The target is the ferrous iron transporter FeoA-like domain-containing protein from Helicobacter.

Target sequence: MNLYDCQKGKHYKITQLKTQDEILKHRLLTMGIYENAIISISHTTLTKSTIAVMIGNTQIALRGNEAKSIEVVAL

Starting minibinder sequence: DLKFRIAGDLEGATKQELRDIIVIIRQILNSQPKEPSKKSKEKKIKKMLSDLFDFIDKQPDTKGVIQKIENGIFKIISAIESYVNN

Predicted complex (target, then binder):
Amino acid sequence: MNLYDCQKGKHYKITQLKTQDEILKHRLLTMGIYENAIISISHTTLTKSTIAVMIGNTQIALRGNEAKSIEVVAL
Amino acid sequence: DLKFRIAGDLEGATKQELRDIIVIIRQILNSQPKEPSKKSKEKKIKKMLSDLFDFIDKQPDTKGVIQKIENGIFKIISAIESYVNN
């Protein structure tokens, strides 16, 4: 499943980054968004056009389409 | 220590995308524990947020306006990090 469809407040493990945008991929990796990292959704806009995710003590704002490129599994 | 980052490059962002980021920033601030000794700083940050929303809603989508909004967002992020971590 992808991160966009995840339930807020639950924890997931990242399995794959599917984006073809190498600049975005590099930024995600440097922020801690990489394979096997544990991630949760902390905040969303009403339409999920933007979501905030938590990795460790870092909150990261993602566009909805960016979140759709991040594959996860439930823990 | 709380860190807040934005994944996508904001260059070329629309006003709506920037506005959505500010909504998320406001939610993050509102989710923080309230400390009476920091009430003045919180009020100042809330005013910075309110002023930026008003600016966005009144301005056209021009490159100069978008850059000013981006600068305002990073200023607010820095203020929130200082508020939470100090």
């Amino acid at each position: 499943m992808n991160l966009y469809d995840c339930q807020k407040g639950k924890h997931y493990k990242i399995t794959q980054l599917k984006t073809q945008d190498e600049i975005l991929k590099h930024r995600l990796l440097t922020m801690g968004i990489y394979e096997n990292a544990i991630i949760s959704i902390s905040h969303t806009t009403l339409t999920k056009s933007t979501i905030a995710v938590m990795i460790g003590n870092t909150q990261i704002a993602l566009r909805g389409n960016e979140a759709k490129s991040i594959e996860v599994v439930a823990l | 220590d709380l860190k807040f980052r934005i994944a996508g490059d904001l260059e070329g962002a629309t006003k709506q995308e920037l506005r959505d980021i500010i909504v998320i920033i406001r939610q993050i601030l509102n989710s923080q524990p309230k400390e009476p000794s920091k009430k003045s700083k919180e009020k100042k940050i809330k005013k910075m947020l309110s002023d930026l929303f008003d600016f966005i809603d009144k301005q056209p989508d021009t490159k100069g306006v978008i850059q000013k909004i981006e600068n305002g967002i990073f200023k607010i992020i820095s203020a929130i990090e200082s508020y939470v971590n100090n």

All structures and binding effects described here are computed predictions, not laboratory measurements.

The first trial makes the binder swap Ile21Met, and predicted binding improves over the starting design. Ile21, in the binder's first helix, has no lasting contact with the target, whereas Met21 rests against target Thr50, probably thanks to its longer, more flexible side chain. This variant becomes the reference, the best design so far and the basis for further swaps.

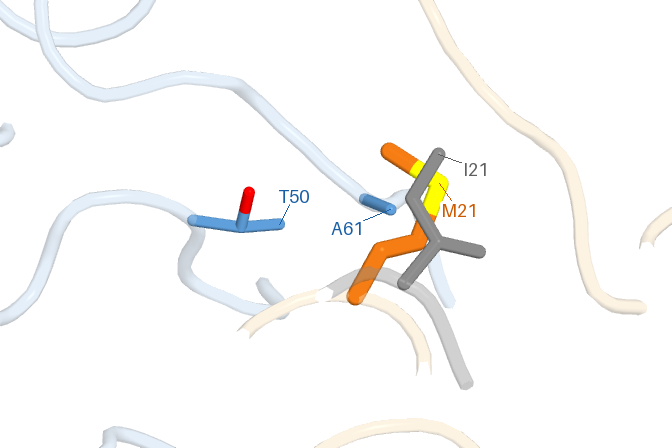
Ile21Met beside target Thr50 and Ala61, with the old side chain in gray, the new one in orange and target residues in blue. These views use one predicted model apiece and draw its polar contacts as dashes; the text follows the consensus of the predictions, so the two can differ.

After Lys3Pro and Met21Asp together, predicted binding is far weaker. No reliable pose emerges, and neither swap can be singled out. Proline lacks an amide hydrogen and may disrupt the backbone pairing between the binder's first strand and target Gln59, while aspartate puts a charge where methionine meets target Thr50.

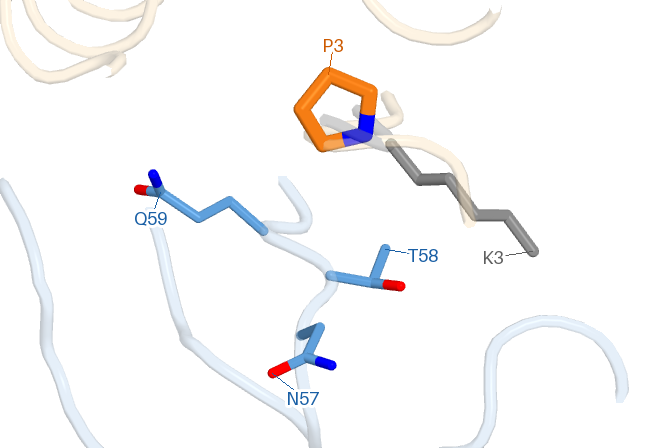
Lys3Pro with target Asn57, Thr58 and Gln59.

Ala7Glu brings a large expected loss in affinity. The backbone of Ala7, in the loop following that strand, hydrogen-bonds to target Arg27 and Ala61. Glu7 instead pairs with target Gln59 and Ala61, and binder Lys3 loses its own bond to Gln59, suggesting that the strand slips out of register.

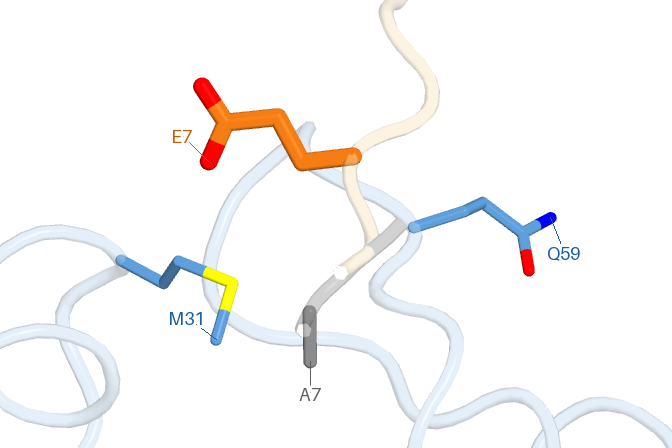
Ala7Glu with target Met31 and Gln59, the old binder superimposed on the new pose.

In the Met21Ser variant, modelled recognition of the target is much poorer. Serine replaces the packing against target Thr50 with a hydrogen bond, and binder Gln16 loses touch with target Thr47. A small polar group seems a poor substitute for a side chain that can cover the threonine.

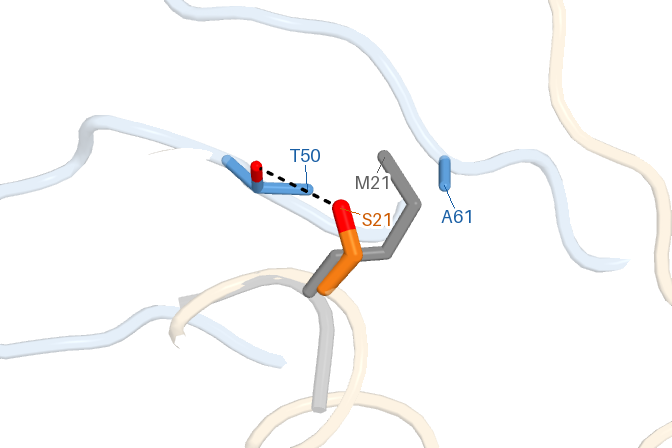
Met21Ser with target Thr50 and Ala61.

The prediction for Glu17Asn with Asp20Thr places the pair far below the reference. Glu17 forms a salt bridge with target Arg63, and Asp20 hydrogen-bonds along the target loop from Thr45 to Thr50. The variant has no dependable pose; removing both carboxylates plausibly unmoors the helix, though their separate contributions are unresolved.

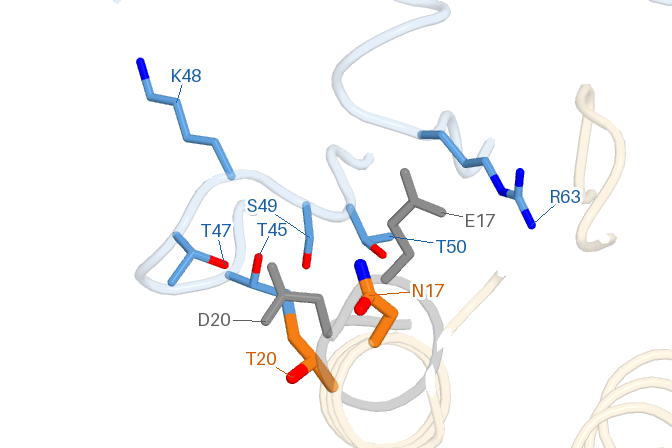
Glu17Asn and Asp20Thr with target Thr45, Thr47, Lys48, Ser49, Thr50 and Arg63.

With Leu2Phe and Glu11Lys, computed binding improves over the reference. Leu2 only grazes target Gln59, while the broader ring of Phe2 lies against it. Binder position 11 remains at the fringe of target Arg63 despite the charge reversal. Nearby, binder Ala7 gains contact with target Leu62, and the backbone of binder Gly8 bonds to target Glu66. The gain belongs to the pair, and both swaps enter the reference.

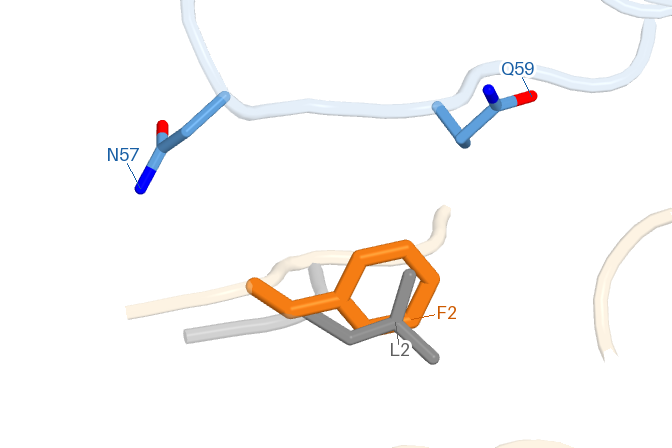
Leu2Phe with target Asn57 and Gln59.

Predicted binding after Ile24Leu is about the same. Both side chains sit against target His43, Thr44, Thr45, Thr50, Ile51 and Ala52, so this patch appears to accept either shape of an equally sized aliphatic group. The reference keeps Ile24.

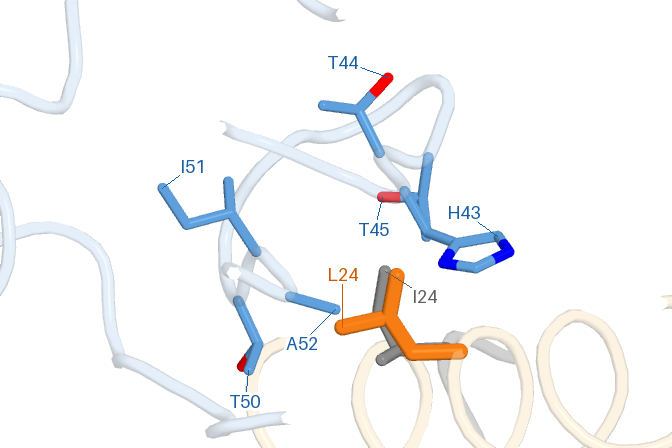
Ile24Leu with target His43, Thr44, Thr45, Thr50, Ile51 and Ala52.

Ile6Gln combined with Ile25Thr gives an expected gain in affinity. The swapped residues' own contacts do not explain it: position 6 keeps its backbone bond to target Arg27, and position 25 has no persistent target contact in either form. Elsewhere, binder Leu10 and Lys11 engage target Arg63 as binder Ala13 releases it. Both swaps are carried into the reference.

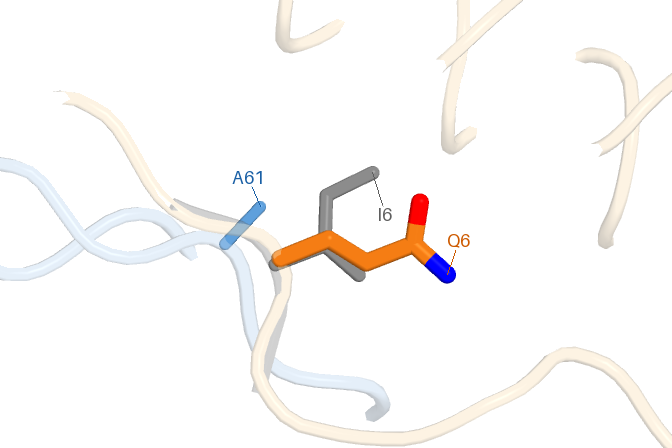
Ile6Gln with target Ala61.

In the variant carrying Asp20Asn and Ser31Gln, modelled recognition is poorer. Asn20 keeps a hydrogen bond to target Ser49 but loses the one to Thr47. Gln31 reaches target His43 and bonds to it, while binder Ile28 loses contact with that histidine. Either the missing charge or the altered helix packing could be responsible.

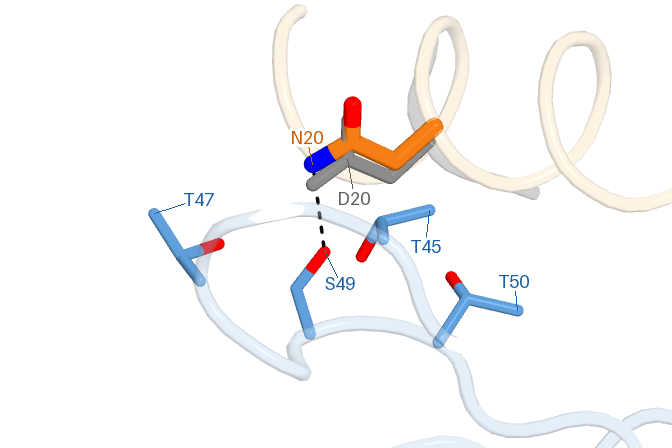
Asp20Asn with target Thr45, Thr47, Ser49 and Thr50.

The calculation puts Asp1Arg with Phe4Ser far below the reference. Position 1 loses its backbone bond to target Asn57, and Ser4 scarcely reaches target Gln59, against which the phenylalanine rests. Together the swaps probably loosen this end of the binder strand.

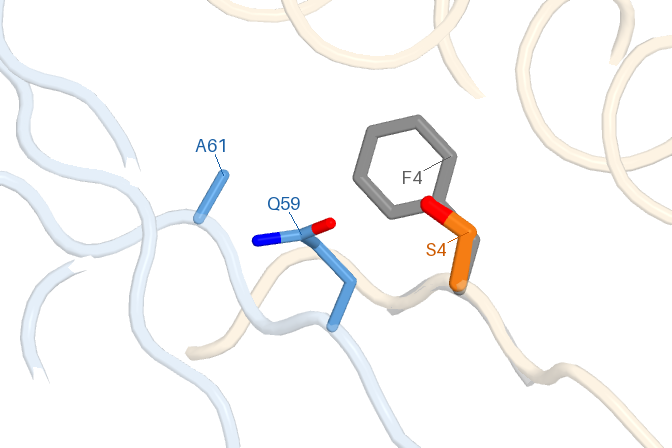
Phe4Ser with target Gln59 and Ala61.

With Leu10Glu, predicted binding deteriorates sharply. Leu10 lies against target Arg63, but glutamate, despite its complementary charge, leaves the arginine and merely brushes target Ile23. Binder Asp9 gains a salt bridge to Arg63, yet binder residues 8, 9 and 11 lose their backbone bonds to target Glu66 and Arg63. The leucine may hold this loop in shape.

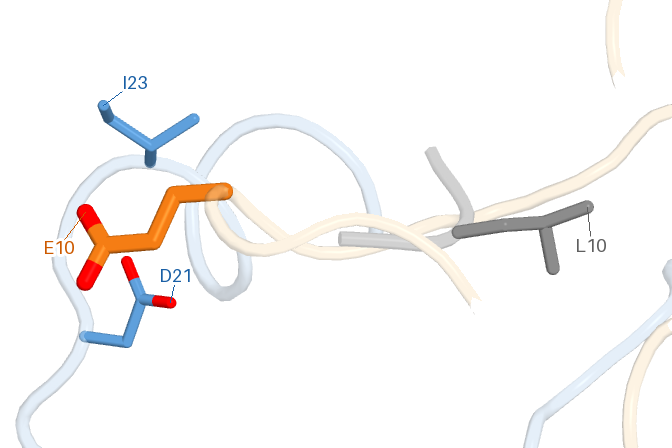
Leu10Glu with target Asp21 and Ile23, the old binder superimposed on the new pose.

Computed binding after Phe4His and Ala7Trp is far weaker. His4 retains contact with target Gln59 and adds a bond to its backbone. Trp7 leans on target Ala61 but gives up alanine's backbone bonds to target Arg27 and Ala61, along with its contact with Leu62. As with Ala7Glu, a larger side chain may prevent the original close pairing, although this trial does not isolate that effect.

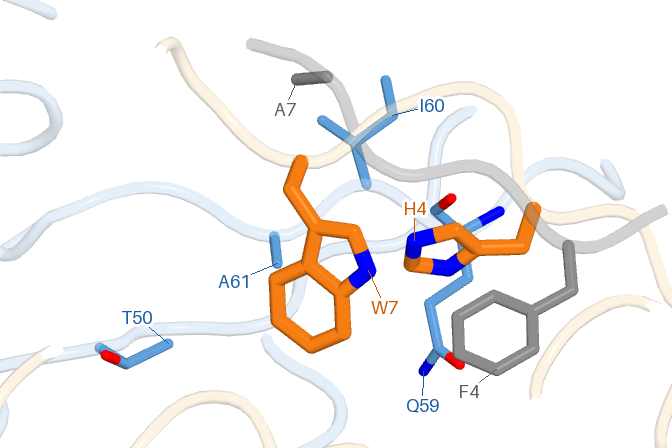
Phe4His and Ala7Trp with target Thr50, Gln59, Ile60 and Ala61, the old binder superimposed on the new pose.

Gly8Asn is expected to cause a large loss in affinity. Asparagine touches and hydrogen-bonds to target Glu66, which glycine engages through its backbone. However, binder Gln6 and Ala7 lose their backbone bonds to target Arg27. The loop probably depends on glycine's small size or conformational freedom.

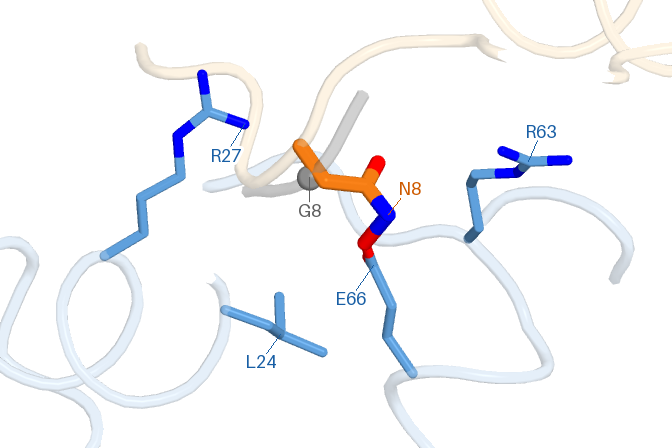
Gly8Asn with target Leu24, Arg27, Arg63 and Glu66.

In the Ala13Gly variant, predicted recognition is much poorer. Both residues only skim target Arg63, so the effect is likely indirect. Binder Leu10 and Lys11 lose their hold on that arginine, consistent with glycine making the loop too flexible here.

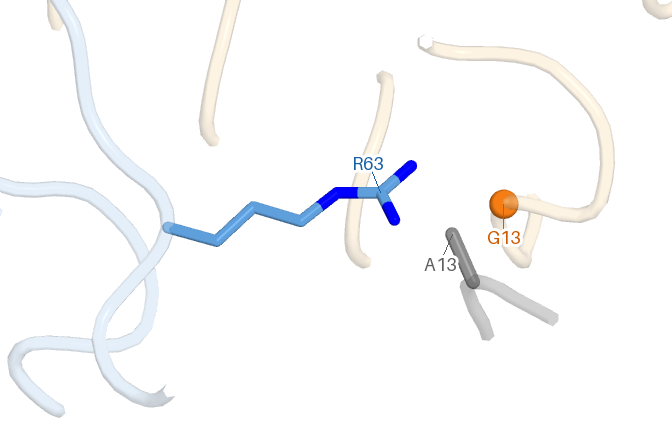
Ala13Gly with target Arg63.

Modelling places Ile24Thr with Ile28Thr below the reference. Of its broad patch on the target, position 24 retains only Thr50. Thr28 hydrogen-bonds to target His43 and Gln59 but no longer packs against His43 or Ala52. The new polar bonds apparently fail to repay the lost nonpolar surface.

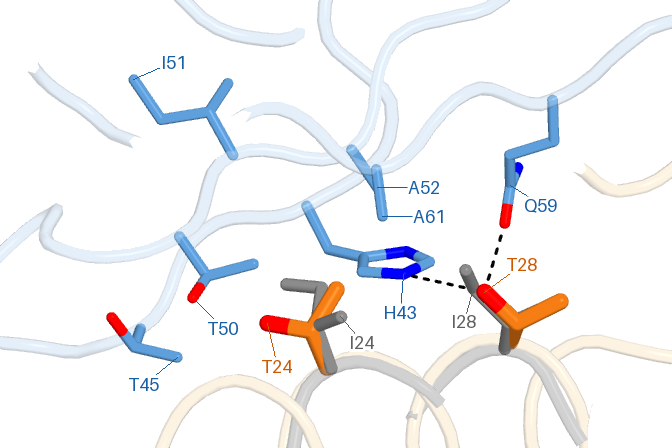
Ile24Thr and Ile28Thr with target His43, Thr45, Thr50, Ile51, Ala52, Gln59 and Ala61.

With Ile28Glu alone, computed binding deteriorates greatly. Glutamate exchanges packing against target His43, Ala52 and Gln59 for hydrogen bonds to His43 and Gln59. Partly burying a carboxylate probably costs more than those bonds return.

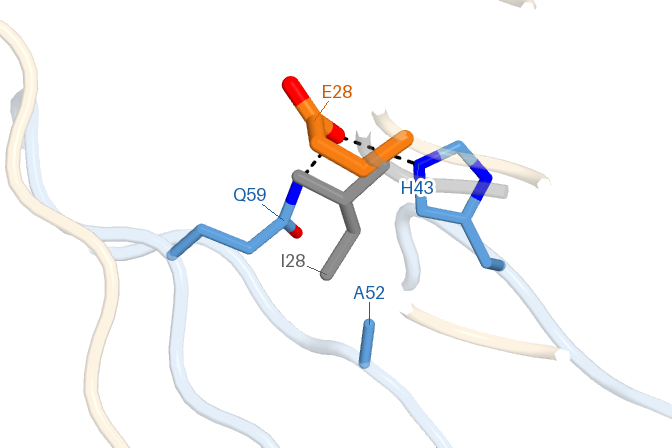
Ile28Glu with target His43, Ala52 and Gln59.

After Met21His and Ile28Val, predicted binding is essentially unchanged. His21 still covers target Thr50 and also reaches Arg63, while the shorter Val28 keeps only target Gln59. Both swaps may be tolerated, or a gain may offset a loss. Neither is carried forward.

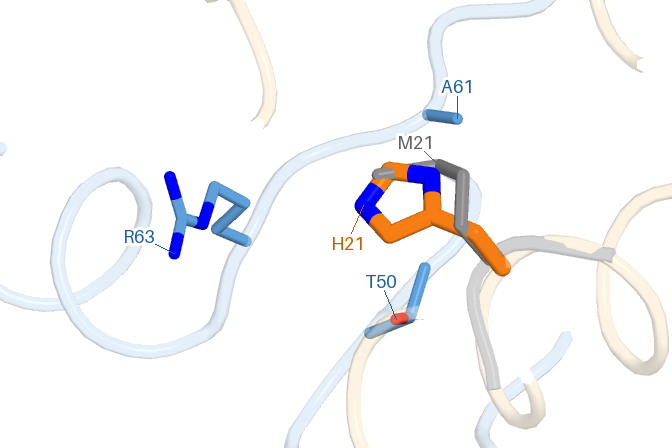
Met21His with target Thr50, Ala61 and Arg63.

The best design overall carries Leu2Phe, Ile6Gln, Glu11Lys, Ile21Met and Ile25Thr. It is predicted to bind far better than the starting design, and its interface is modelled with confidence.

Final sequence: DFKFRQAGDLKGATKQELRDMIVITRQILNSQPKEPSKKSKEKKIKKMLSDLFDFIDKQPDTKGVIQKIENGIFKIISAIESYVNN

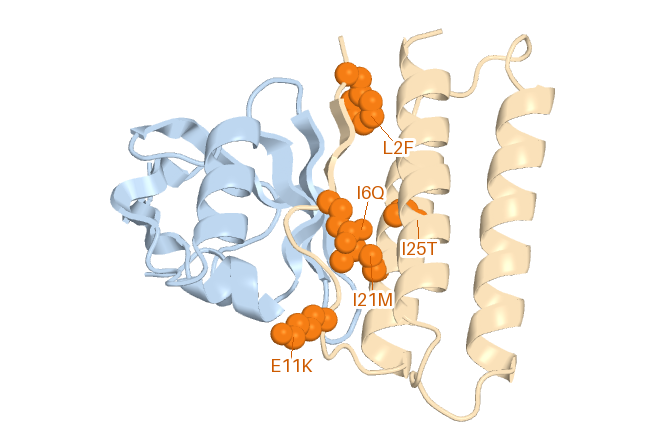
The final complex, with the target in pale blue, the binder in pale orange and side chains that differ from the start as orange spheres.

The predictions favor a binder whose strand and adjoining loop pair, through the backbones of residues 3, 5 and 7, with target Asn57, Gln59 and Ala61, while phenylalanines at positions 2 and 4 rest against target Gln59. The loop does best with a small alanine at 7, glycine at 8, a nonpolar leucine at 10 and alanine at 13, which appear to present its backbone to target Arg27, Arg63 and Glu66. On the binder helix, they favor acidic Glu17 and Asp20 facing target Arg63 and the Thr47 loop, a side chain at 21 that reaches far enough to cover target Thr50, and aliphatic residues at 24 and 28 over the surface around target His43 and Ala52.

They disfavor glutamate at binder positions 7, 10 and 28, asparagine at 8, glycine at 13 and serine at 21. Paired swaps also caution, less conclusively, against proline in the strand, a small residue at 4, bulk at 7 and removal of the helix's two interface acids. Throughout, a new hydrogen bond or salt bridge tends to be a poor trade in these models when it costs nonpolar packing or existing backbone bonds.